A minibinder against a bacterial RNA ligase domain-containing protein

A surface that mixes nonpolar and hydrogen-bonding groups poses a double problem: a partner must cover the former without leaving the latter cut off from water and unpaired. The target here, a bacterial RNA ligase domain-containing protein, presented such a site, a helical stretch and its neighboring loops where tryptophan, leucine and tyrosine lay among threonine, serine and basic residues. Variants of a 67-residue minibinder were ranked against it, each made from the running best and compared with it. All structures and binding effects described here were predicted by computation, and none was measured.

Target sequence: MLVKYPRTLHVPWSIGITSDDRVLQNMDGFQNQEVVVLEKLDGENTSLYKDAMHARSLSSMHHPSRTWVKTLQGSIGYRIPEGWRICGENVYACHSIHYTELTSYFYVFSIWNEKNECLSWDETVVWCEKLGLVHVPVLYRGPYNEKAIRSCYSGKSIFGGIQEGYVLRFTETFHYDDFSQSVGKFVRKDHVQTNKHWMTQTVIPNQLAK

Starting binder sequence: SEYLRRFMDHLRRMAQIFNMYKARNGGYLSEEDSREIYKGLLKDLKESFPDEDDQKVYDLFVELVKQ

The predicted pose of the binder on its target:
């Protein structure tokens, strides 16, 4: 069964909030948690299943921007457990940020089991190694610490280009129904997210490192 | 032809994906790892191009990986 990726709420200090976005009222639920902070990559949210894939929309169509990740899905799908999904960012097409030092066009940020639970970050890393996948950069791991987390925005991506922001999540496993209380995001000022630019034009791929 | 273009584009993606696995392993893949990775890539290709000869696919793949 295909599962839509949940809406991620902004942390209260996030800058790139639009009128349709939701914001965490406070960070009380994070105060006693170990967290991992992950670079937020500028691409297309994509879920890989044993025999299927989709973008954020469950009815996503064929598009040149998706072909590379579709080939990747086809190559590893038989090794994905039944009822699981591998969620990540498809960064093949250049959206608002031009990456110049990528090591892949697909970066995992979460893996979900058949009970609809997000794997712990440690288990996520183990499965990335098993499947030959890379995950998004880790910017911080440790106890919730607002100062440390705010410092995870440097303005530059390790893949070249501008940093869009970051995503903070519980290091431990959590259920899909708890997503909005277990995950938060920060987005830079003036980040423009538009599917019109890259979906309606000739796809310009981001650049891989030599 | 359009069929040949789609087929060659698919092979180029396979080679690129394979080379990314290799680069993450310091430029080396064991024979066993190479076989497992290729197995998955070939399975995906055969879903789109079921009538293509496996040896032909392999030979073209090897040539593209060398580039």
């Amino acid at each position: 069964m295909l599962v839509k990726y949940p809406r991620t709420l902004h942390v209260p200090w996030s800058i790139g909030i639009t009128s349709d976005d939701r914001v965490l009222q406070n960070m009380d639920g994070f105060q006693n948690q170990e967290v991992v902070v992950l670079e937020k990559l500028d691409g297309e949210n994509t879920s890989l299943y044993k025999d299927a894939m989709h973008a954020r929309s469950l009815s996503s169509m064929h598009h040149p921007s998706r072909t590379w990740v579709k080939t990747l899905q086809g190559s590893i799908g038989y090794r994905i457990p039944e009822g699981w999904r591998i969620c990540g960012e498809n960064v093949y097409a250049c959206h608002s940020i031009h990456y110049t030092e990528l090591t892949s066009y697909f970066y995992v940020f979460s893996i979900w089991n058949e009970k609809n639970e997000c794997l712990s970050w440690d288990e996520t890393v183990v499965w990335c190694e098993k499947l030959g996948l890379v995950h998004v950069p880790v910017l911080y791991r440790g106890p919730y610490n607002e100062k440390a987390i705010r410092s995870c925005y440097s303005g530059k991506s390790i893949f070249g280009g501008i940093q869009e922001g970051y995503v903070l999540r519980f290091t431990e496993t959590f259920h899909y129904d708890d997503f909005s209380q277990s995950v938060g995001k920060f987005v830079r000022k003036d980040h423009v997210q538009t599917n019109k630019h890259w979906m309606t034009q000739t796809v310009i791929p981001n650049q891989l490192a030599k | 032809s359009e069929y040949l273009r789609r087929f060659m584009d698919h092979l180029r993606r396979m080679a690129q994906i394979f080379n990314m696995y290799k680069a993450r392993n310091g430029g080396y893949l064991s024979e066993e790892d190479s076989r497992e990775i290729y197995k998955g890539l070939l399975k995906d290709l055969k879903e789109s191009f079921p009538d293509e000869d496996d040896q032909k696919v392999y030979d073209l793949f090897v040539e593209l990986v060398k580039q």

In the starting model, the binder's first helix laid R13, Q16, I17 and M20 around target W68, while binder Y21 and R24 reached the target loop at G132. From the second helix, L41 rested on target S75 and D44 on target G74.

The first round tried L41Q, which the calculation strongly disfavored. The leucine had lain against target S75, and with a polar amide in its place the binder could not be positioned reliably. The starting design may have depended on that nonpolar contact.

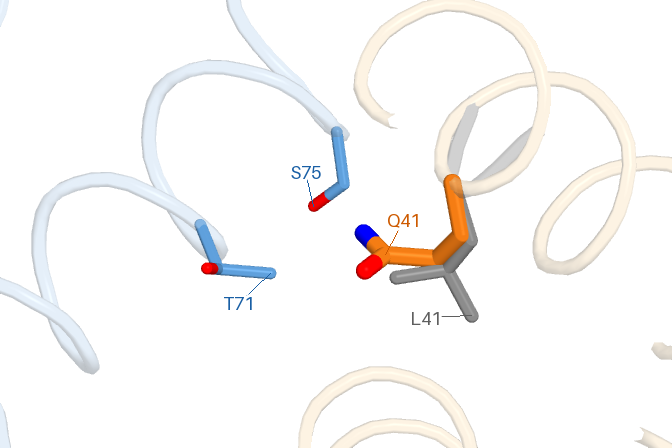
L41Q beside target T71 and S75, with the old side chain gray, the new one orange and target residues blue. These views use one predicted model apiece and draw its polar contacts as dashes; the text follows the consensus of the predictions, so the two can differ.

In round 2, H10Y scored below the starting design. The histidine, on the first helix, had only grazed target T71. The larger tyrosine ring may have fitted poorly there, but the variant gave no dependable structure in which to check this.

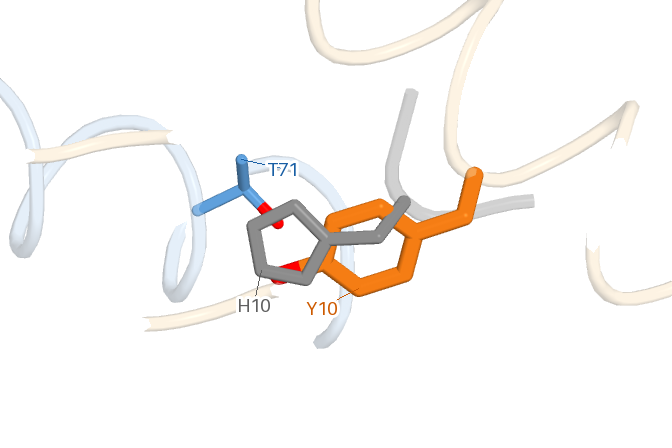
H10Y shown with target T71.

Round 3 introduced D44L, and predicted affinity decreased sharply. The aspartate had sat against target G74, where the lack of a side chain leaves the backbone exposed. Leucine removed a charge and added bulk, but the complex was too uncertain to show which change mattered.

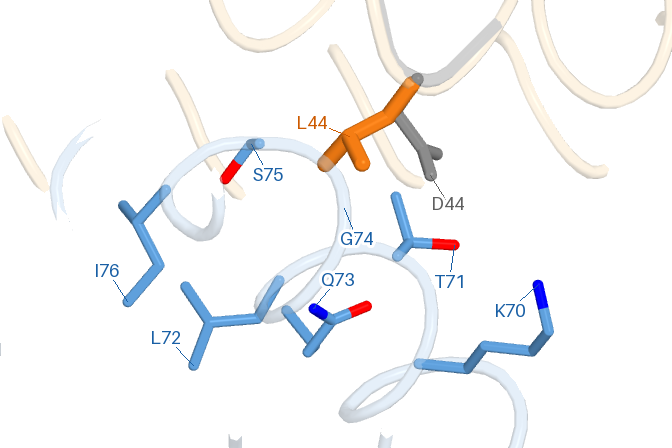
D44L alongside the target stretch from K70 to I76.

Round 4 combined Q16I with E36I, and the pair scored far below the running best. Binder Q16 had formed a hydrogen bond to target W68 and touched target L208, while binder E36 had only brushed target Y78. An isoleucine side chain cannot make that hydrogen bond, a possible cost, although neither mutation was tested alone and no clear binding arrangement emerged.

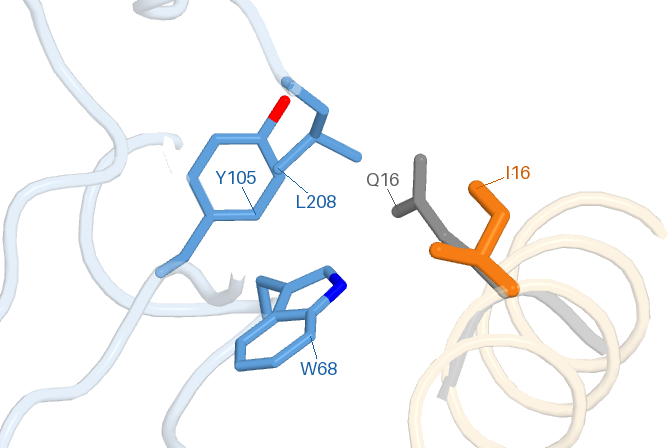
Q16I near target W68, Y105 and L208.

I17S, in round 5, was predicted to destabilize the complex severely. The isoleucine had nestled among target W68, T71 and L72, in the middle of the first helix's contact face. Small, polar serine probably left that largely nonpolar patch uncovered, and the binder's placement became doubtful.

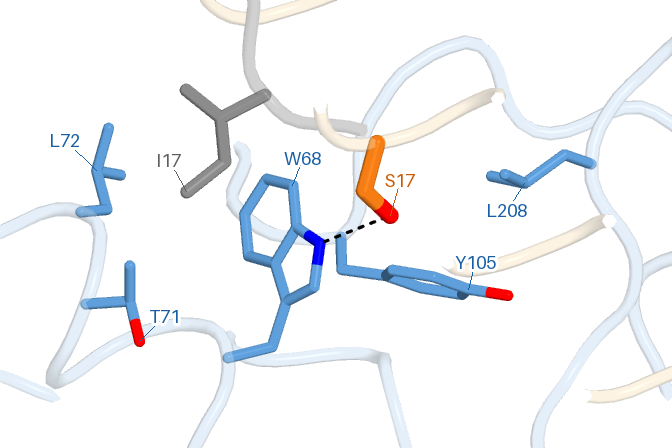
I17S among target W68, T71, L72, Y105 and L208.

With K43E in round 6, predicted affinity fell steeply. This second-helix lysine had made no lasting contact with the target, and the variant had no well-defined bound position. The mutation reversed a charge, but the contacts did not explain the result.

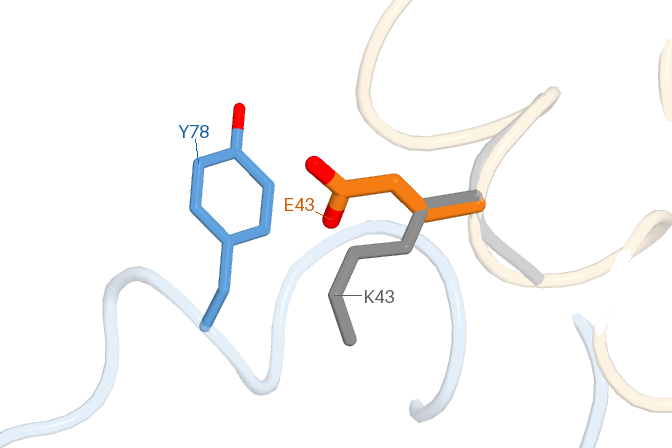
K43E shown with target Y78.

Round 7 tested I17R, which was heavily disfavored by the calculation. Arginine brought a long, charged side chain to the position facing target W68, T71 and L72, and no trustworthy complex resulted. Together with the serine variant, this suggested a need for nonpolar packing at binder position 17.

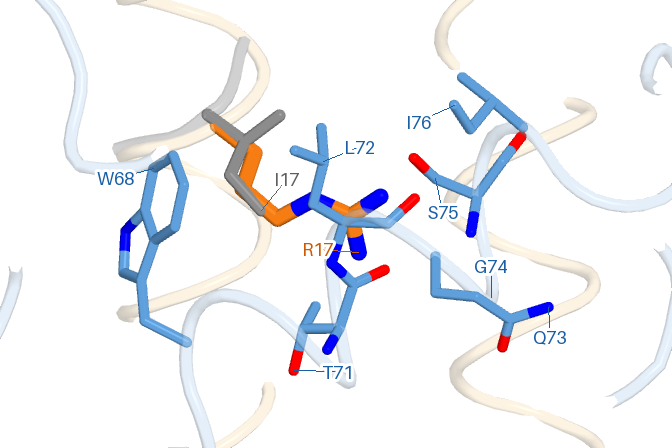
I17R with target W68 and the stretch from T71 to I76.

In round 8, G40I scored far below the running best. The glycine, on the second helix, had lightly touched target G74, S75 and Y78. Glycine lets helices approach closely, so a branched side chain may have held them apart, although the variant's geometry was unresolved.

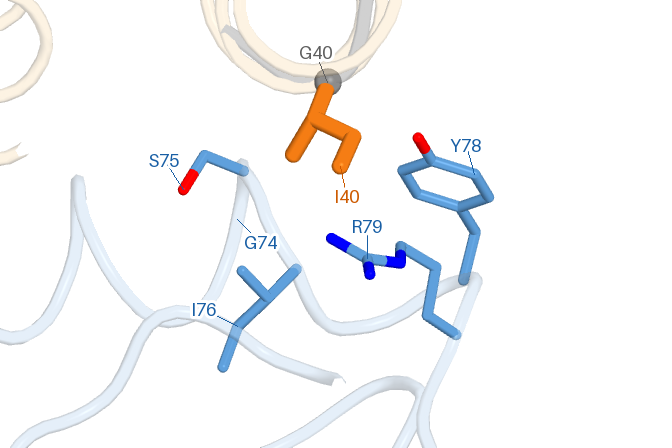
G40I near target G74, S75, Y78 and R79.

Round 9 made the mutation L41I, and predicted affinity dropped greatly. Isoleucine matches leucine in size and nonpolar character but branches nearer the backbone. The leucine's contact with target S75 may therefore have depended on shape as well, though the binder could not be placed well enough to tell.

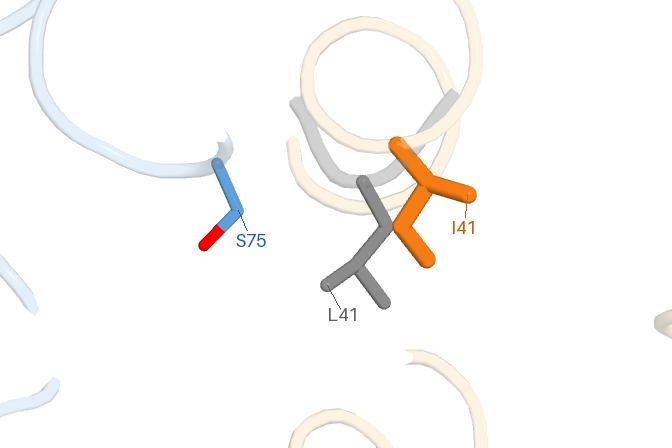
L41I beside target S75.

The calculation strongly disfavored G40N in round 10. Asparagine offered hydrogen-bonding groups where glycine had skimmed target G74, S75 and Y78, yet it produced no settled arrangement. Since a polar and a nonpolar replacement fared alike, lack of room was the simplest inference.

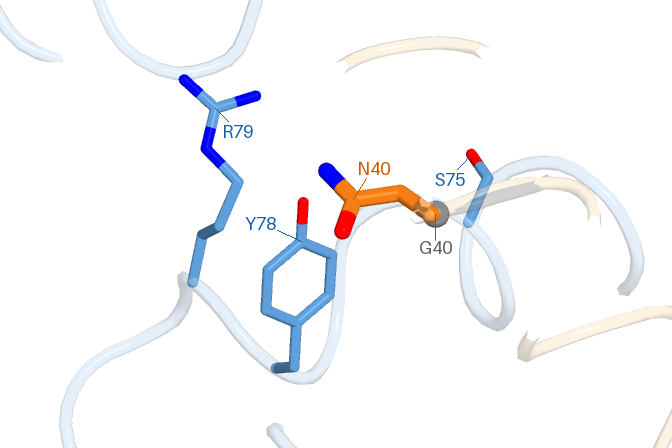
G40N with target S75, Y78 and R79.

In round 11, M20Q was predicted to destabilize the complex greatly. The first-helix methionine had lain across target W68, S104 and L208. Glutamine has a similar reach, but its amide probably suited the tryptophan and leucine less well than a thioether did, and the binding geometry became uncertain. The starting design remained the running best.

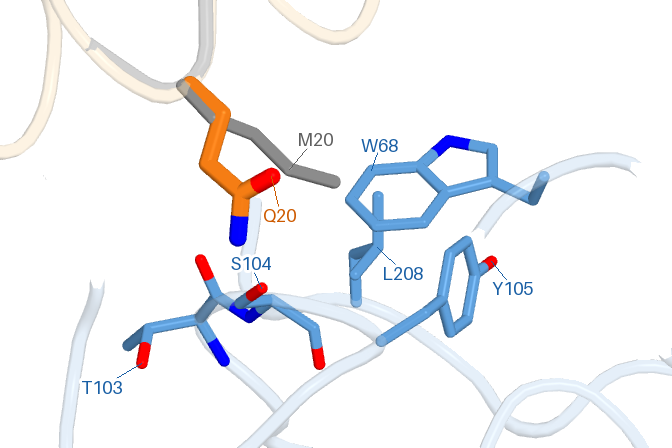
M20Q near target W68, S104 and L208.

Round 12 introduced D44V, and predicted affinity increased sharply. Whereas aspartate had rested on target G74, valine lay against target K70, whose long hydrocarbon stem can support a nonpolar neighbor. Elsewhere, binder Y21 gained contact with target S75, binder R24 formed a hydrogen bond to the backbone of target T103, and binder Q16 lost touch with target L208. Removal of the charge seemed an incomplete explanation, since leucine had done that too and scored far lower. Valine's compact shape probably mattered as well. D44V was carried forward.

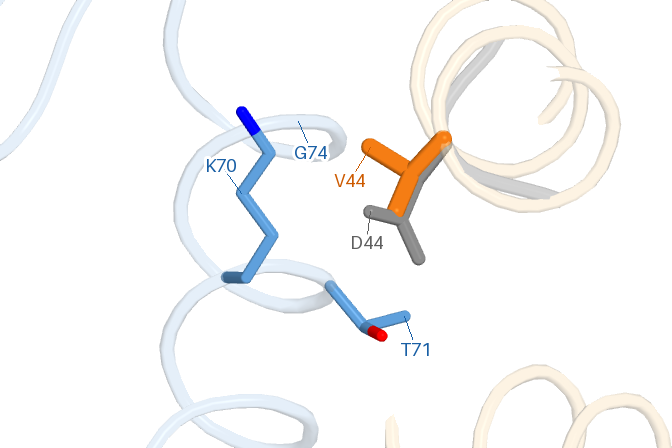
D44V with target K70, T71 and G74.

Round 13 repeated L41Q, now alongside V44, and the variant scored above the running best. The leucine had been touching target T71 and S75. Glutamine kept the S75 contact and added a hydrogen bond to that residue, while binder Y21 gave up both its hydrogen bond and its packing there. The same mutation had been strongly disfavored in the first round, so V44 perhaps seated the second helix well enough for the amide to find a partner. The running best now carried D44V and L41Q.

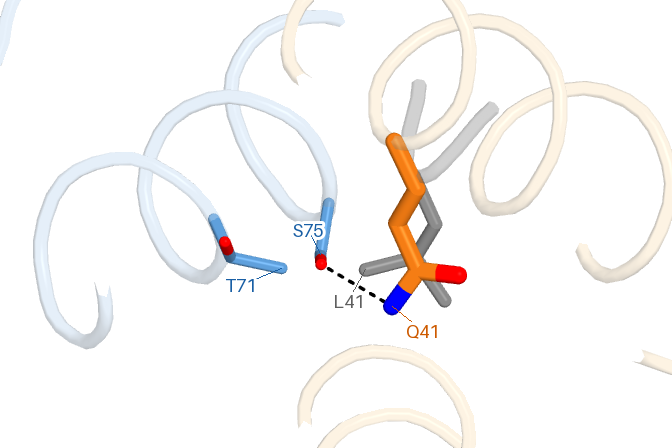
L41Q shown with target T71 and S75.

I37Q, in round 14, left predicted affinity essentially unchanged. At this second-helix position, glutamine lay against target S75 and Y78 as isoleucine had. Binder R24 gained contact with target V134, but binder Q41 lost its hydrogen bond to target S75. These changes may have offset each other, and the mutation was not kept.

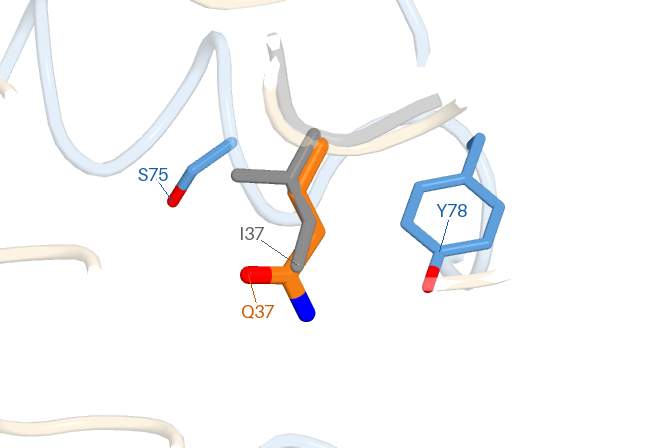
I37Q beside target S75 and Y78.

In round 15, E36R scored about level with the running best. Both glutamate and arginine leaned on target Y78 from the second helix, and binder R24 again picked up target V134. The indifference to charge reversal suggested that the tyrosine contact relied on the methylene groups common to both side chains. The binder retained E36.

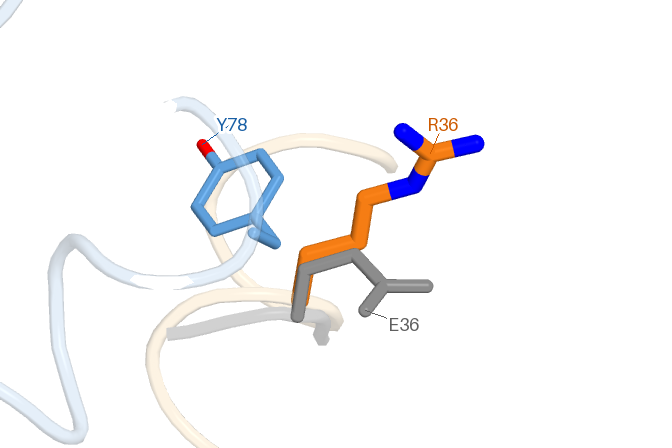
E36R next to target Y78.

Round 16 paired R13I with I37T, and the calculation favored the combination. On the first helix, arginine had by then been touching target T67 and W68, and isoleucine covered both along with target T71. On the second helix, threonine gave up isoleucine's contact with target Y78, stayed against target S75 and formed a hydrogen bond to its backbone. Binder H10 also came against target T67, binder Q41 met target T71, and binder Y21 gained a hydrogen bond to target Y78. Either compact nonpolar packing at position 13 or the new hydroxyl at position 37 could have helped, but their contributions were not separated. Both mutations passed into the running best.

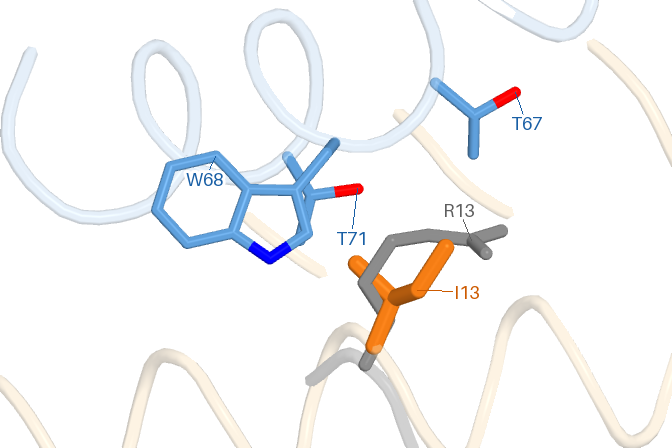
R13I among target T67, W68 and T71.

S48T, in round 17, was neither favored nor disfavored by the calculation. The second-helix serine had made only glancing contact with target H62, and threonine made no persistent contact at all. The position appeared too peripheral for an added methyl group to matter, and the serine stayed.

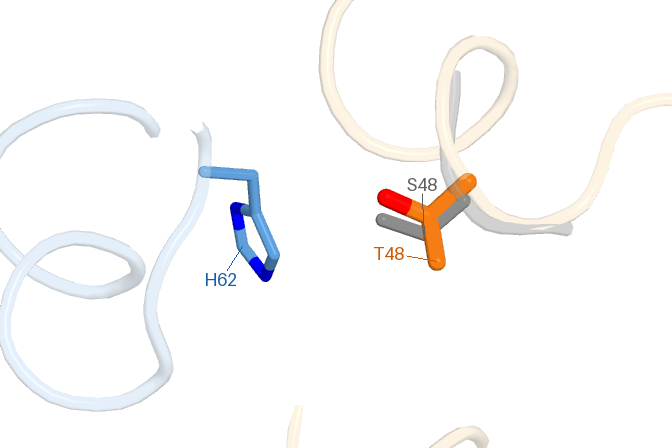
S48T shown with target H62.

Round 18 tried Y21N, with little change in predicted affinity. The tyrosine had formed hydrogen bonds to target Y78 and R79 and rested on target G132. The shorter asparagine bonded to target S75 instead, while binder T37 and Q41 lost their hydrogen bonds to that residue. The polar contacts seemed able to rearrange at little cost, although the contacts alone did not explain why the losses were tolerated. The mutation was not adopted.

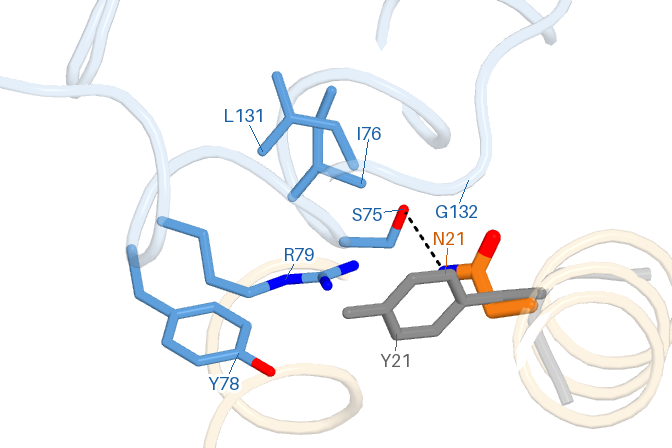
Y21N near target S75, Y78, R79 and G132.

The best design overall was that of round 16, carrying R13I, I37T, L41Q and D44V. It scored far above the starting design, and its interface was predicted with confidence.

Final binder sequence: SEYLRRFMDHLRIMAQIFNMYKARNGGYLSEEDSRETYKGQLKVLKESFPDEDDQKVYDLFVELVKQ

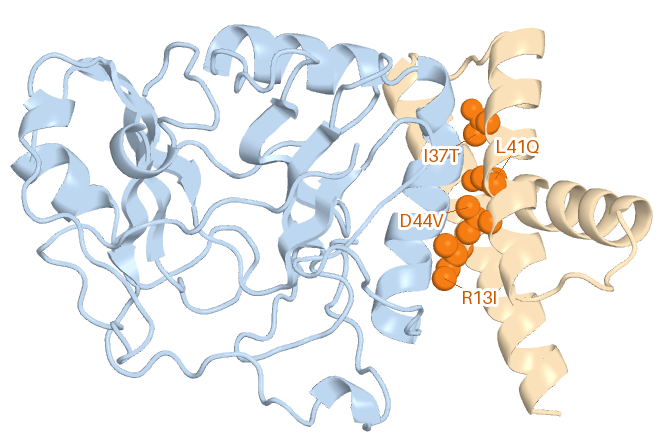
The whole final complex, with the target pale blue, the binder pale orange and the side chains that differ from the start as orange spheres.

Taken together, the predictions favored a binder that covered target W68 and its neighbors with nonpolar side chains from the first helix. Binder I13, I17 and M20 formed that cover, with the clearest evidence at positions 17 and 20, where polar replacements were strongly disfavored in the starting design. Hydrogen bonds bordered this patch in the model, from binder H10 to target T71, from binder Q16 to target W68, and from binder R24 to the target backbone at T103 and G132.

On the second helix, the predictions favored glycine at position 40 and a compact, nonpolar valine at position 44 against target K70. With that valine present, they favored glutamine at position 41 as a hydrogen-bonding partner for target S75, joined by threonine at position 37, which was tested only together with I13. Binder positions 21, 36 and 48 tolerated the single replacements tried. The changes to avoid, at least as judged in the starting design, were polar or charged groups in place of binder I17 and M20, added bulk at position 40, leucine at 44, isoleucine at 41, tyrosine at 10, glutamate at 43, and isoleucines at 16 and 36 together.